The binder covers a patch of the DUF3850 domain-containing protein from Arundinibacter roseus where strands, helical turns and loops meet, mixing hydrophobic side chains with polar and charged ones.

Target sequence: MNEYAITSTPIRYENLIQGNLKFLIIEQVFFDEKVCIGDRLMIKERCAIKGEFTGRSAEFMITSVEKSFTMKGLHEAFLGLSITKISEKLNGSI

The binder is a nanobody whose starting sequence is: QVQLVESGGGLVQAGGSLRLSCAASGSTSSIDLMGWYRQAPGKQREVVATSYFERNKYYADSVKGRFTISRDNDKNTVDLQMNNLKPEDTADYYCRAYSIPDPLDYYDYWGQGTQVTVSS

Co-folded model of the target and the binder:
């Protein structure tokens, strides 16, 4: 089981936290190892204007991994990830 | 807008070393990923190494153990230390920056490239 971190803008972060967005399309180069089901994804909220982390973060579990040959229309450099929220953190967690 | 300027390319003999540097200027505070790609004549552009945050580094299998990517977020630079160079490393090397300036758009910036030639 691997653990990864990515950033999110405030609007996307809110949709992820509220459960409105449960799927990510993201380039493989953002991950330093092969991404597998059961891997953990820490999503850190980042202010788009200032580029600073807001202090909010949430942990998700990867529940599916799709690739270009299993998902028509997905560019070969990208992964389709289904995710489910595990926990939320605010300030001082990292 | 982000501008990327590469430097450090040149001619080197096999077994030698080079250090590439890329400096980002402009609206750099939203840059999430910086990295190096290369393209040899007649081939598709390929990833060499990327740095996402300070800790998440990706290396192509062909360069693992020989190349090291490093990033300085205060200077907005990304460097590629290339050791034990081989003729097959000959290519144009391009700096990339990936940025998310707003929730519906993202920008993928590329430098103009720097040539690395490795002679046998």
């Amino acid at each position: 089981m691997n653990e990864y971190a990515i950033t999110s803008t405030p609007i996307r972060y809110e949709n992820l936290i509220q459960g409105n967005l449960k799927f990510l399309i993201i380039e493989q180069v953002f991950f330093d190892e092969k991404v597998c089901i059961g891997d953990r994804l820490m999503i850190k909220e980042r202010c788009a204007i200032k580029g600073e982390f807001t202090g909010r973060s949430a942990e998700f579990m990867i529940t599916s991994v799709e690739k270009s040959f299993t998902m028509k229309g997905l560019h070969e450099a990208f992964l389709g990830l289904s995710i489910t929220k595990i926990s939320e953190k605010l300030n001082g967690s990292i | 807008q982000v501008q990327l300027v590469e430097s450090g390319g040149g001619l080197v003999q096999a077994g030698g070393s080079l250090r590439l540097s890329c400096a980002a200027s402009g609206s750099t505070s939203s840059i999430d990923l910086m990295g190096w790609y290369r393209q040899a004549p007649g081939k598709q552009r390929e990833v060499v190494a990327t740095s996402y945050f300070e800790r998440n580094k990706y290396y192509a299998d062909s360069v693992k153990g020989r190349f090291t990517i490093s990033r300085d977020n205060d200077k907005n630079t990304v460097d590629l230390q290339m050791n034990n160079l081989k003729p097959e490393d000959t290519a144009d090397y391009y700096c990339r920056a990936y940025s998310i300036p707003d929730p519906l758009d993202y920008y993928d910036y590329w430098g103009q490239g720097t040539q690395v030639t490795v002679s046998s």

Each chain is numbered sequentially, without an antibody numbering scheme. All structures and binding outcomes here come from computation, not measurement. Each variant is compared with the parent, the best design so far. The initial parent has no reliable pose on the target, so its contacts are unknown.

What happens when the binder's CDR1 takes two hydrophobic substitutions, D32I and L33W?

Prediction: A loss. The variant cannot be placed reliably either, so there are no contacts to explain it.

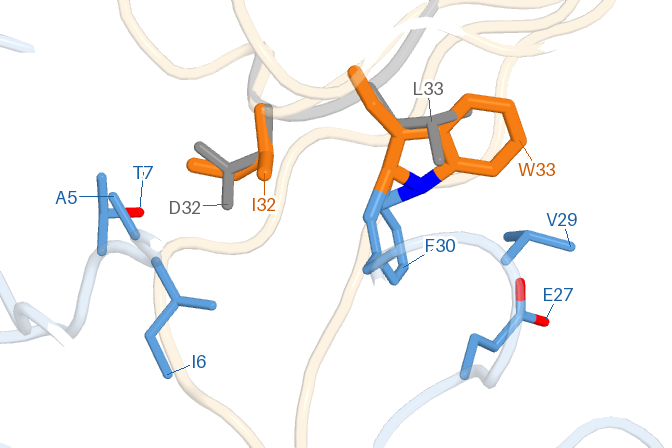
D32I and L33W near target V29 and F30, with old side chains gray, new ones orange and target residues blue. These views use one predicted model apiece and draw its polar contacts as dashes; the text counts only contacts that most of the models share.

How do S29K and I31M fare, adding a positive charge and a flexible side chain to the same loop?

Prediction: The variant is expected to be a weaker binder. Its pose remains uncertain, as does the cause.

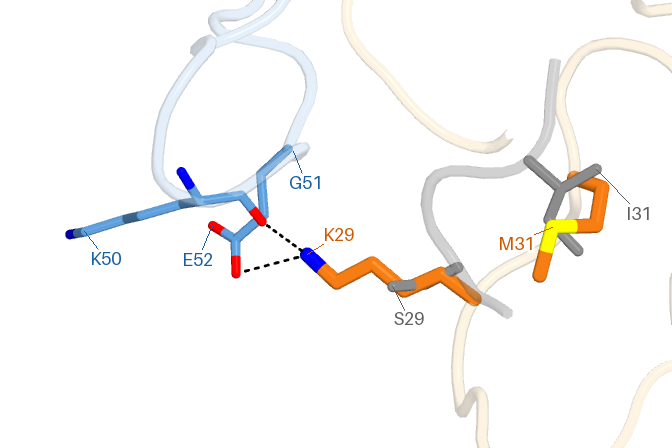
S29K and I31M near target K50, G51 and E52.

What about Y52I, which trades an aromatic ring in CDR2 for a branched aliphatic side chain?

Prediction: The substitution is predicted to be damaging, again without a dependable pose to interpret.

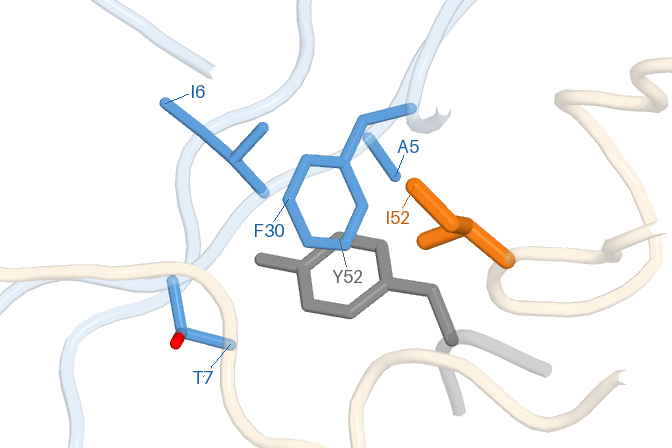
Y52I near target I6, T7 and F30.

What follows from K57I, which removes a CDR2 charge, together with I100G, which removes a CDR3 side chain?

Prediction: A gain, and this variant becomes the parent. A pose emerges in which the backbone of binder G100 hydrogen-bonds to target R46, while binder I57 makes no lasting contact. Glycine may let CDR3 bend toward the target, though neither substitution is tested alone.

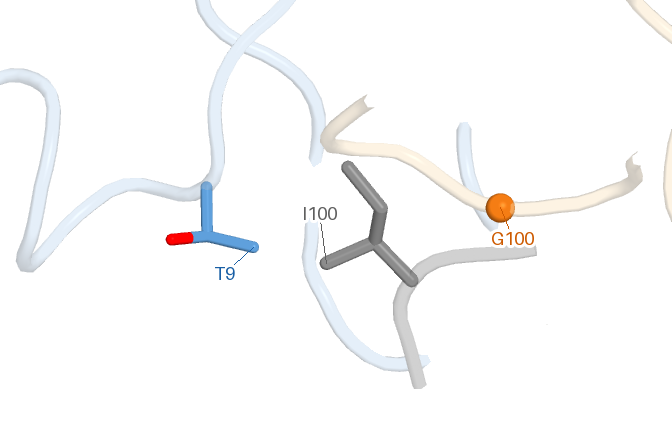
I100G near target T9.

Binder Y58 rests on target Q28 and V29, and binder P103 on target I6, I26 and F30. What do Y58F and P103A do?

Prediction: The pair is predicted to stabilize the complex and is carried forward. Binder F58 keeps the old contacts and adds target D32. Binder A103 leaves I26, retains I6 and F30, and forms a backbone-to-backbone hydrogen bond with target T7. Nearby, binder D102 gains hydrogen bonds to target T9, and binder Y106 to target E27. Alanine has the backbone NH that proline lacks, which may help seat the loop, although F58 could also contribute.

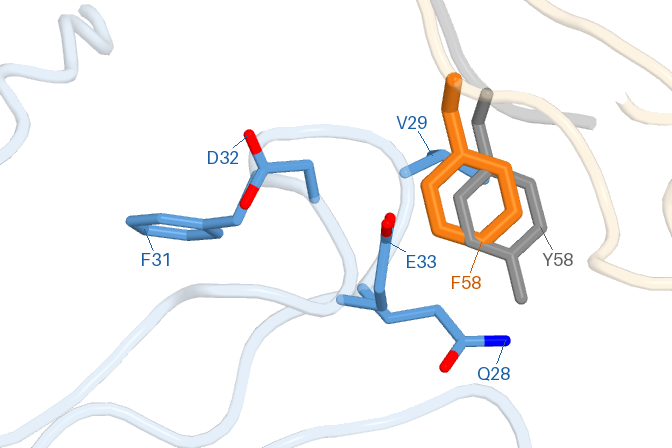
Y58F near target Q28, V29 and D32.

Binder F53 touches target T7. Binder P101 makes backbone hydrogen bonds with target T7 and S8 and lies against T9, R46 and A48. How does the complex respond to F53W and P101S?

Prediction: Predicted binding is weaker. Binder W53 keeps T7 and reaches the target's own F53. Binder S101 bonds to the T7 backbone and touches S8, but leaves T9, R46 and A48. The bonds from binder G100 to R46 and binder D102 to T9 also disappear, suggesting that proline's rigid ring holds its neighbours in place.

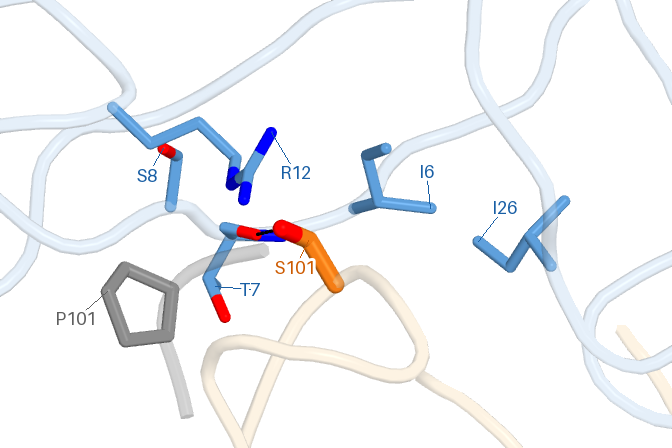
P101S near target T7 and S8.

Binder R55 forms a salt bridge with target E3. What if R55V is combined with P101G, at the proline lying along target T7 to T9?

Prediction: A large loss, with no reliable pose remaining. Valine cannot form the salt bridge and glycine probably loosens CDR3; either or both could be responsible.

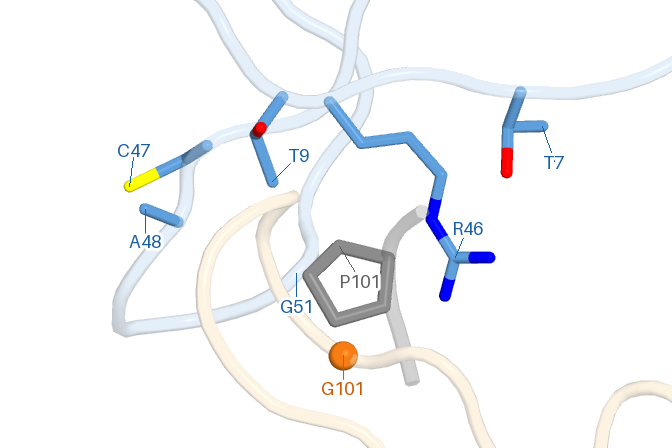
P101G near target T7, T9, R46 and A48.

Binder T50 sits against target V29, while binder D105 only grazes target R12. What comes of the conservative pair T50S and D105E?

Prediction: The pair is predicted to be tolerated, with essentially no change, and the parent stays. Binder S50 still meets V29, and the longer E105 forms a salt bridge with R12. Binder L104 gains target L24, while binder P101 loses R46. These shifts may cancel, and exposed salt bridges often add little because water competes for both charges.

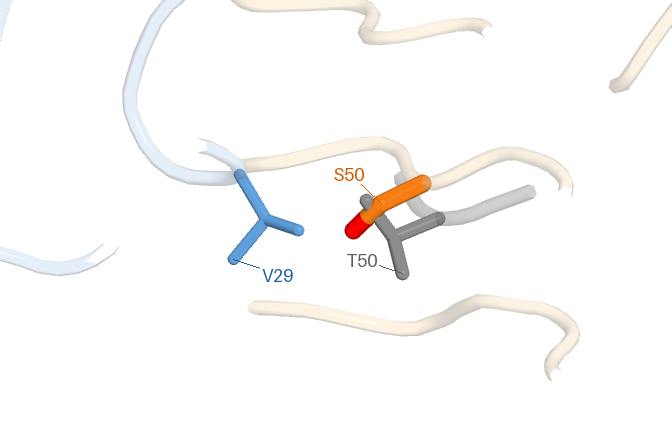
T50S beside target V29.

Binder A103 touches target I6 and F30 and pairs its backbone with target T7. What is the effect of lengthening it with A103M?

Prediction: This variant is expected to be a weaker binder. Methionine keeps I6 and reaches target I26, but gives up F30 and the T7 bond, and binder Y106 loses its bond to target E27. The extra bulk probably displaces the loop. Proline here also touched I26 without bonding to T7, so the backbone pairing seems more valuable.

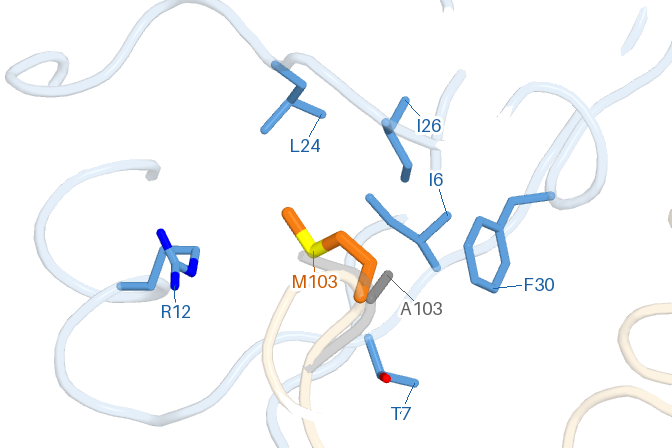
A103M among target I6, T7, I26 and F30.

The ring of binder Y52 lies against target I6 and F30. How does Y52T compare?

Prediction: It is predicted to destabilize the complex. Threonine retains only F30, and target R46 loses both a salt bridge with binder D32 and its bond to binder G100. A short side chain apparently cannot span I6 and F30.

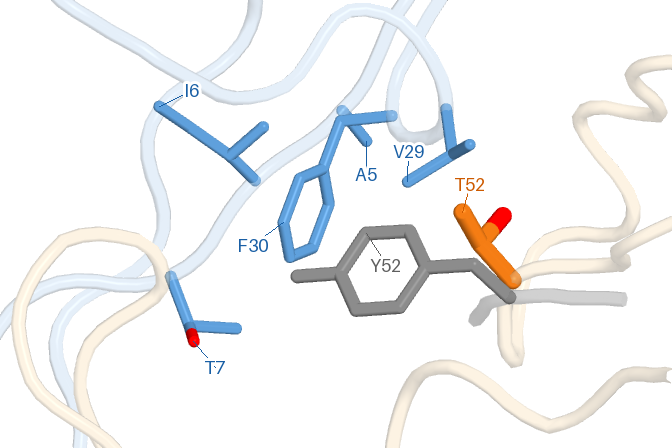
Y52T near target I6 and F30.

Binder G100 bonds through its backbone to target R46, and binder Y106 bonds to target E27. What happens with G100Y and Y106D?

Prediction: A loss. Binder Y100 bonds to the backbone of target S8, T9 and R46 and lies against T9, R46 and A48. However, binder P101 loses R46 and A48, binder D102 loses its bond to the T9 backbone, and binder D106 has no stable contact. The new ring may simply displace the proline, while aspartate is a poor partner for acidic E27.

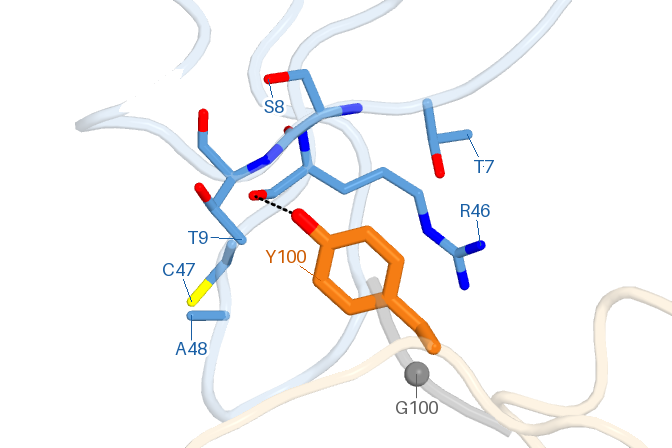
G100Y near target S8, T9, R46 and A48.

Back at binder Y52, against target I6 and F30, how does the purely hydrophobic substitution Y52V fare?

Prediction: Predicted binding is weaker. Like threonine, valine holds only F30, and a new contact between binder F53 and I6 does not compensate. With polar and nonpolar replacements both losing, the ring's size and shape probably matter.

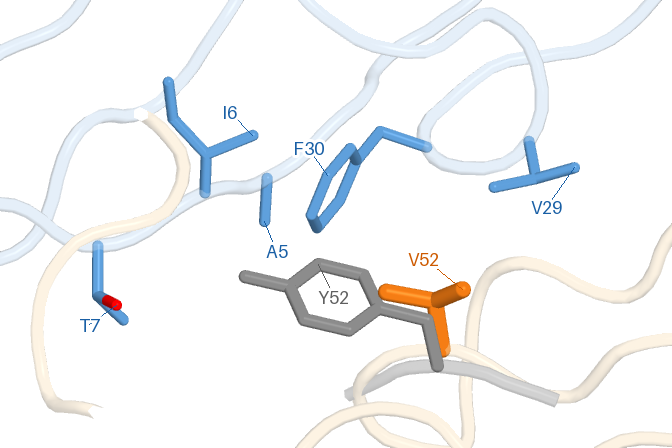
Y52V near target I6 and F30.

Binder F58 covers target Q28, V29 and D32, and binder Y98 leans on target F30. What do F58R and Y98W bring?

Prediction: They are predicted to be severely damaging, and the model no longer settles on a pose. Arginine may suit the V29 surface poorly, or tryptophan may crowd F30; the pair cannot tell us which.

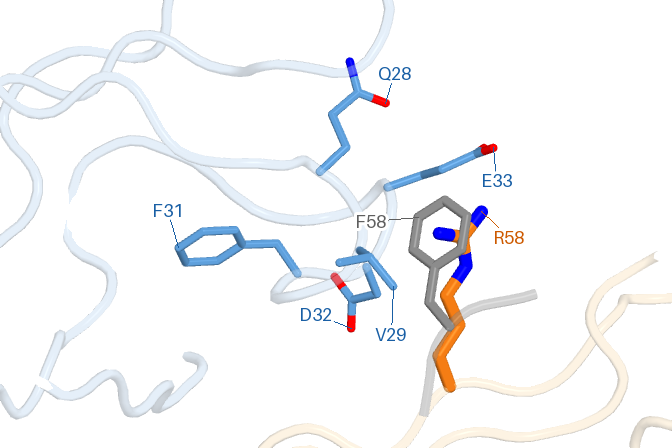
F58R near target Q28, V29 and D32.

Binder G100 and P101 together engage target T7 to T9, R46 and A48. What if both grow, through G100A and P101F?

Prediction: The result is a predicted loss. Binder A100 merely brushes R46, and binder F101 scarcely meets T7 and T9. Their backbone hydrogen bonds are gone, suggesting that this turn depends on the glycine-proline shape more than on hydrophobic area.

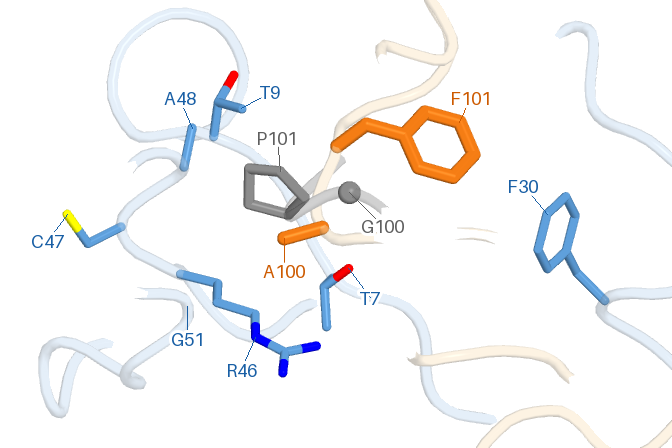
G100A and P101F near target T7, T9 and R46.

What happens when Y52T, at the ring touching target I6 and F30, is paired with P101H, at the proline bonded to target T7 and S8?

Prediction: The variant is expected to be a much weaker binder, and its placement becomes uncertain. Y52T alone costs less, so histidine probably adds damage by disturbing the CDR3 turn.

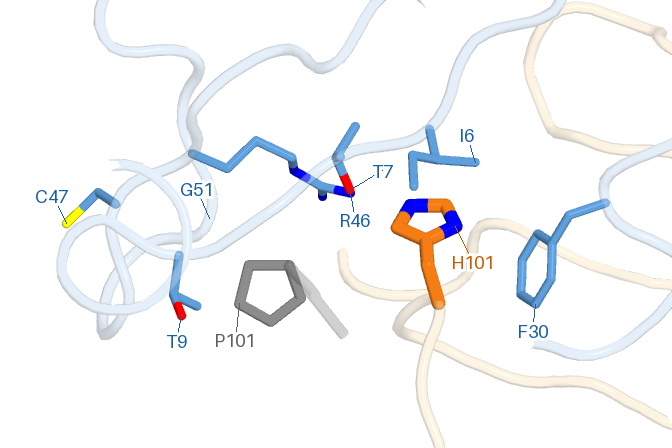
P101H near target T7, T9 and R46.

Binder D32 makes a salt bridge with target R46, and binder Y98 contacts target F30. What is the result of D32N with Y98L?

Prediction: A large gain, making this variant the parent. Binder N32 has only marginal contact with R46, binder L98 still rests on F30, and binder P101 loses its backbone bond with target S8. The contacts do not explain the gain. Leucine may fit F30 better, or removing the charge may help, but the salt bridge is evidently dispensable in this combination.

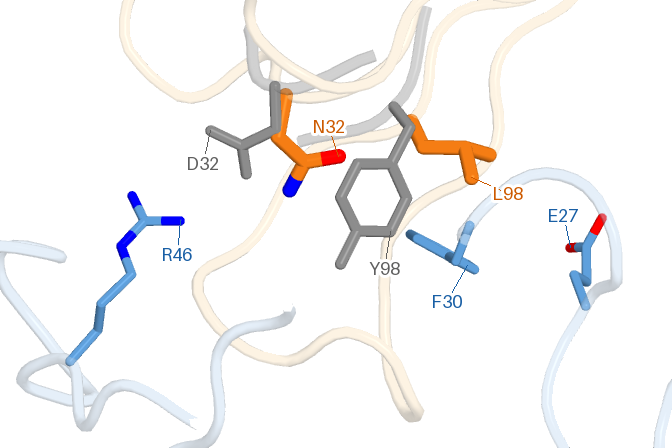
D32N and Y98L near target E27, F30 and R46.

Binder T50 touches target V29. Binder Y52 meets target I6 and F30 and now also bonds to the T7 backbone. What if the ring changes position, through T50Y and Y52L?

Prediction: The pair is predicted to destabilize the complex greatly. Binder Y50 still touches V29, but binder L52 keeps only F30. Binder L33 and N56 lose, respectively, packing and a backbone bond with F30, and binder F58 leaves target Q28, although binder N32 gains a bond to target R46. Leucine cannot replace tyrosine's hydroxyl, and the new ring may push its neighbours away.

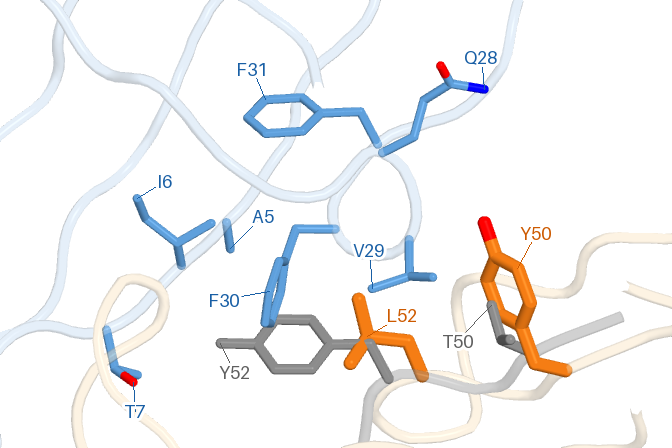
T50Y and Y52L near target I6, T7, V29 and F30.

Binder D108, in CDR3, has no persistent contact with the target. What does D108T do?

Prediction: The substitution is predicted to be advantageous and is kept. Threonine makes no lasting contact either, so any effect is presumably indirect, perhaps through loop shape or reduced negative charge.

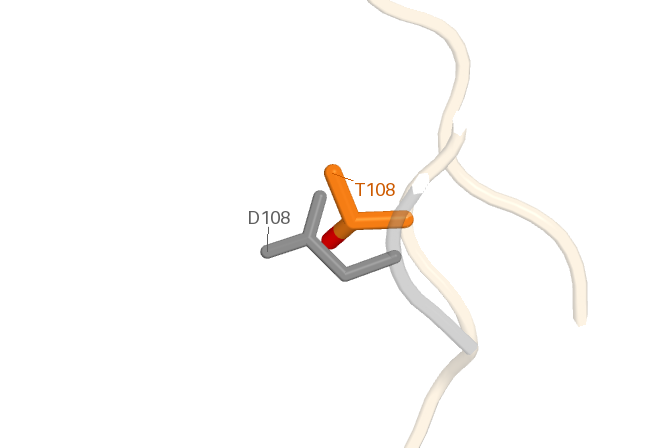
D108T, with no target residue close enough to be drawn.

That variant is the best overall and is expected to be a far stronger binder than the start, with a confidently modelled interface. It carries D32N, K57I, Y58F, Y98L, I100G, P103A and D108T.

Final sequence: QVQLVESGGGLVQAGGSLRLSCAASGSTSSINLMGWYRQAPGKQREVVATSYFERNIFYADSVKGRFTISRDNDKNTVDLQMNNLKPEDTADYYCRALSGPDALDYYTYWGQGTQVTVSS

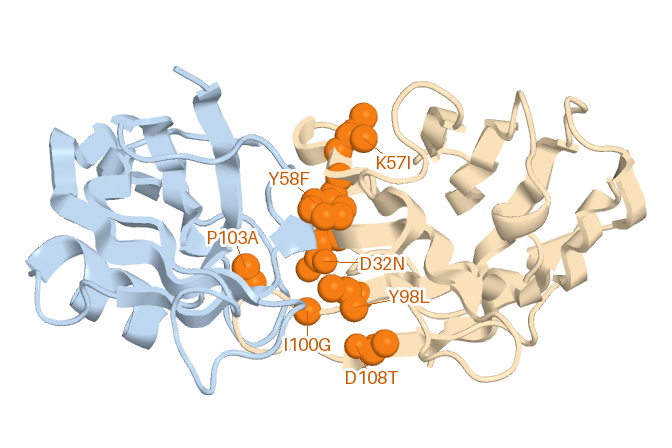
The final complex, with the target pale blue, the binder pale orange and the changed side chains as orange spheres.

The predictions favor a binder that covers the target's hydrophobic I6, V29 and F30 while hydrogen-bonding along T7 to T9. On the binder, that means tyrosine at 52, phenylalanine at 58, leucines at 33 and 98, and a small side chain at 50. In CDR3 they favor glycine at 100, proline at 101 and alanine at 103, whose backbones meet target R46 and T7, with aspartate at 102 engaging target T9 and R12. Around this core, binder R55 pairs with target E3, binder K64 with target E33, and binder R96 and Y106 with target E27, though none of these is tested alone.

The predictions disfavor shrinking binder Y52 and enlarging A103, as well as the paired substitutions that replace G100, P101 or F58. They also caution against chasing salt bridges or extra contacts at the expense of a well-seated loop.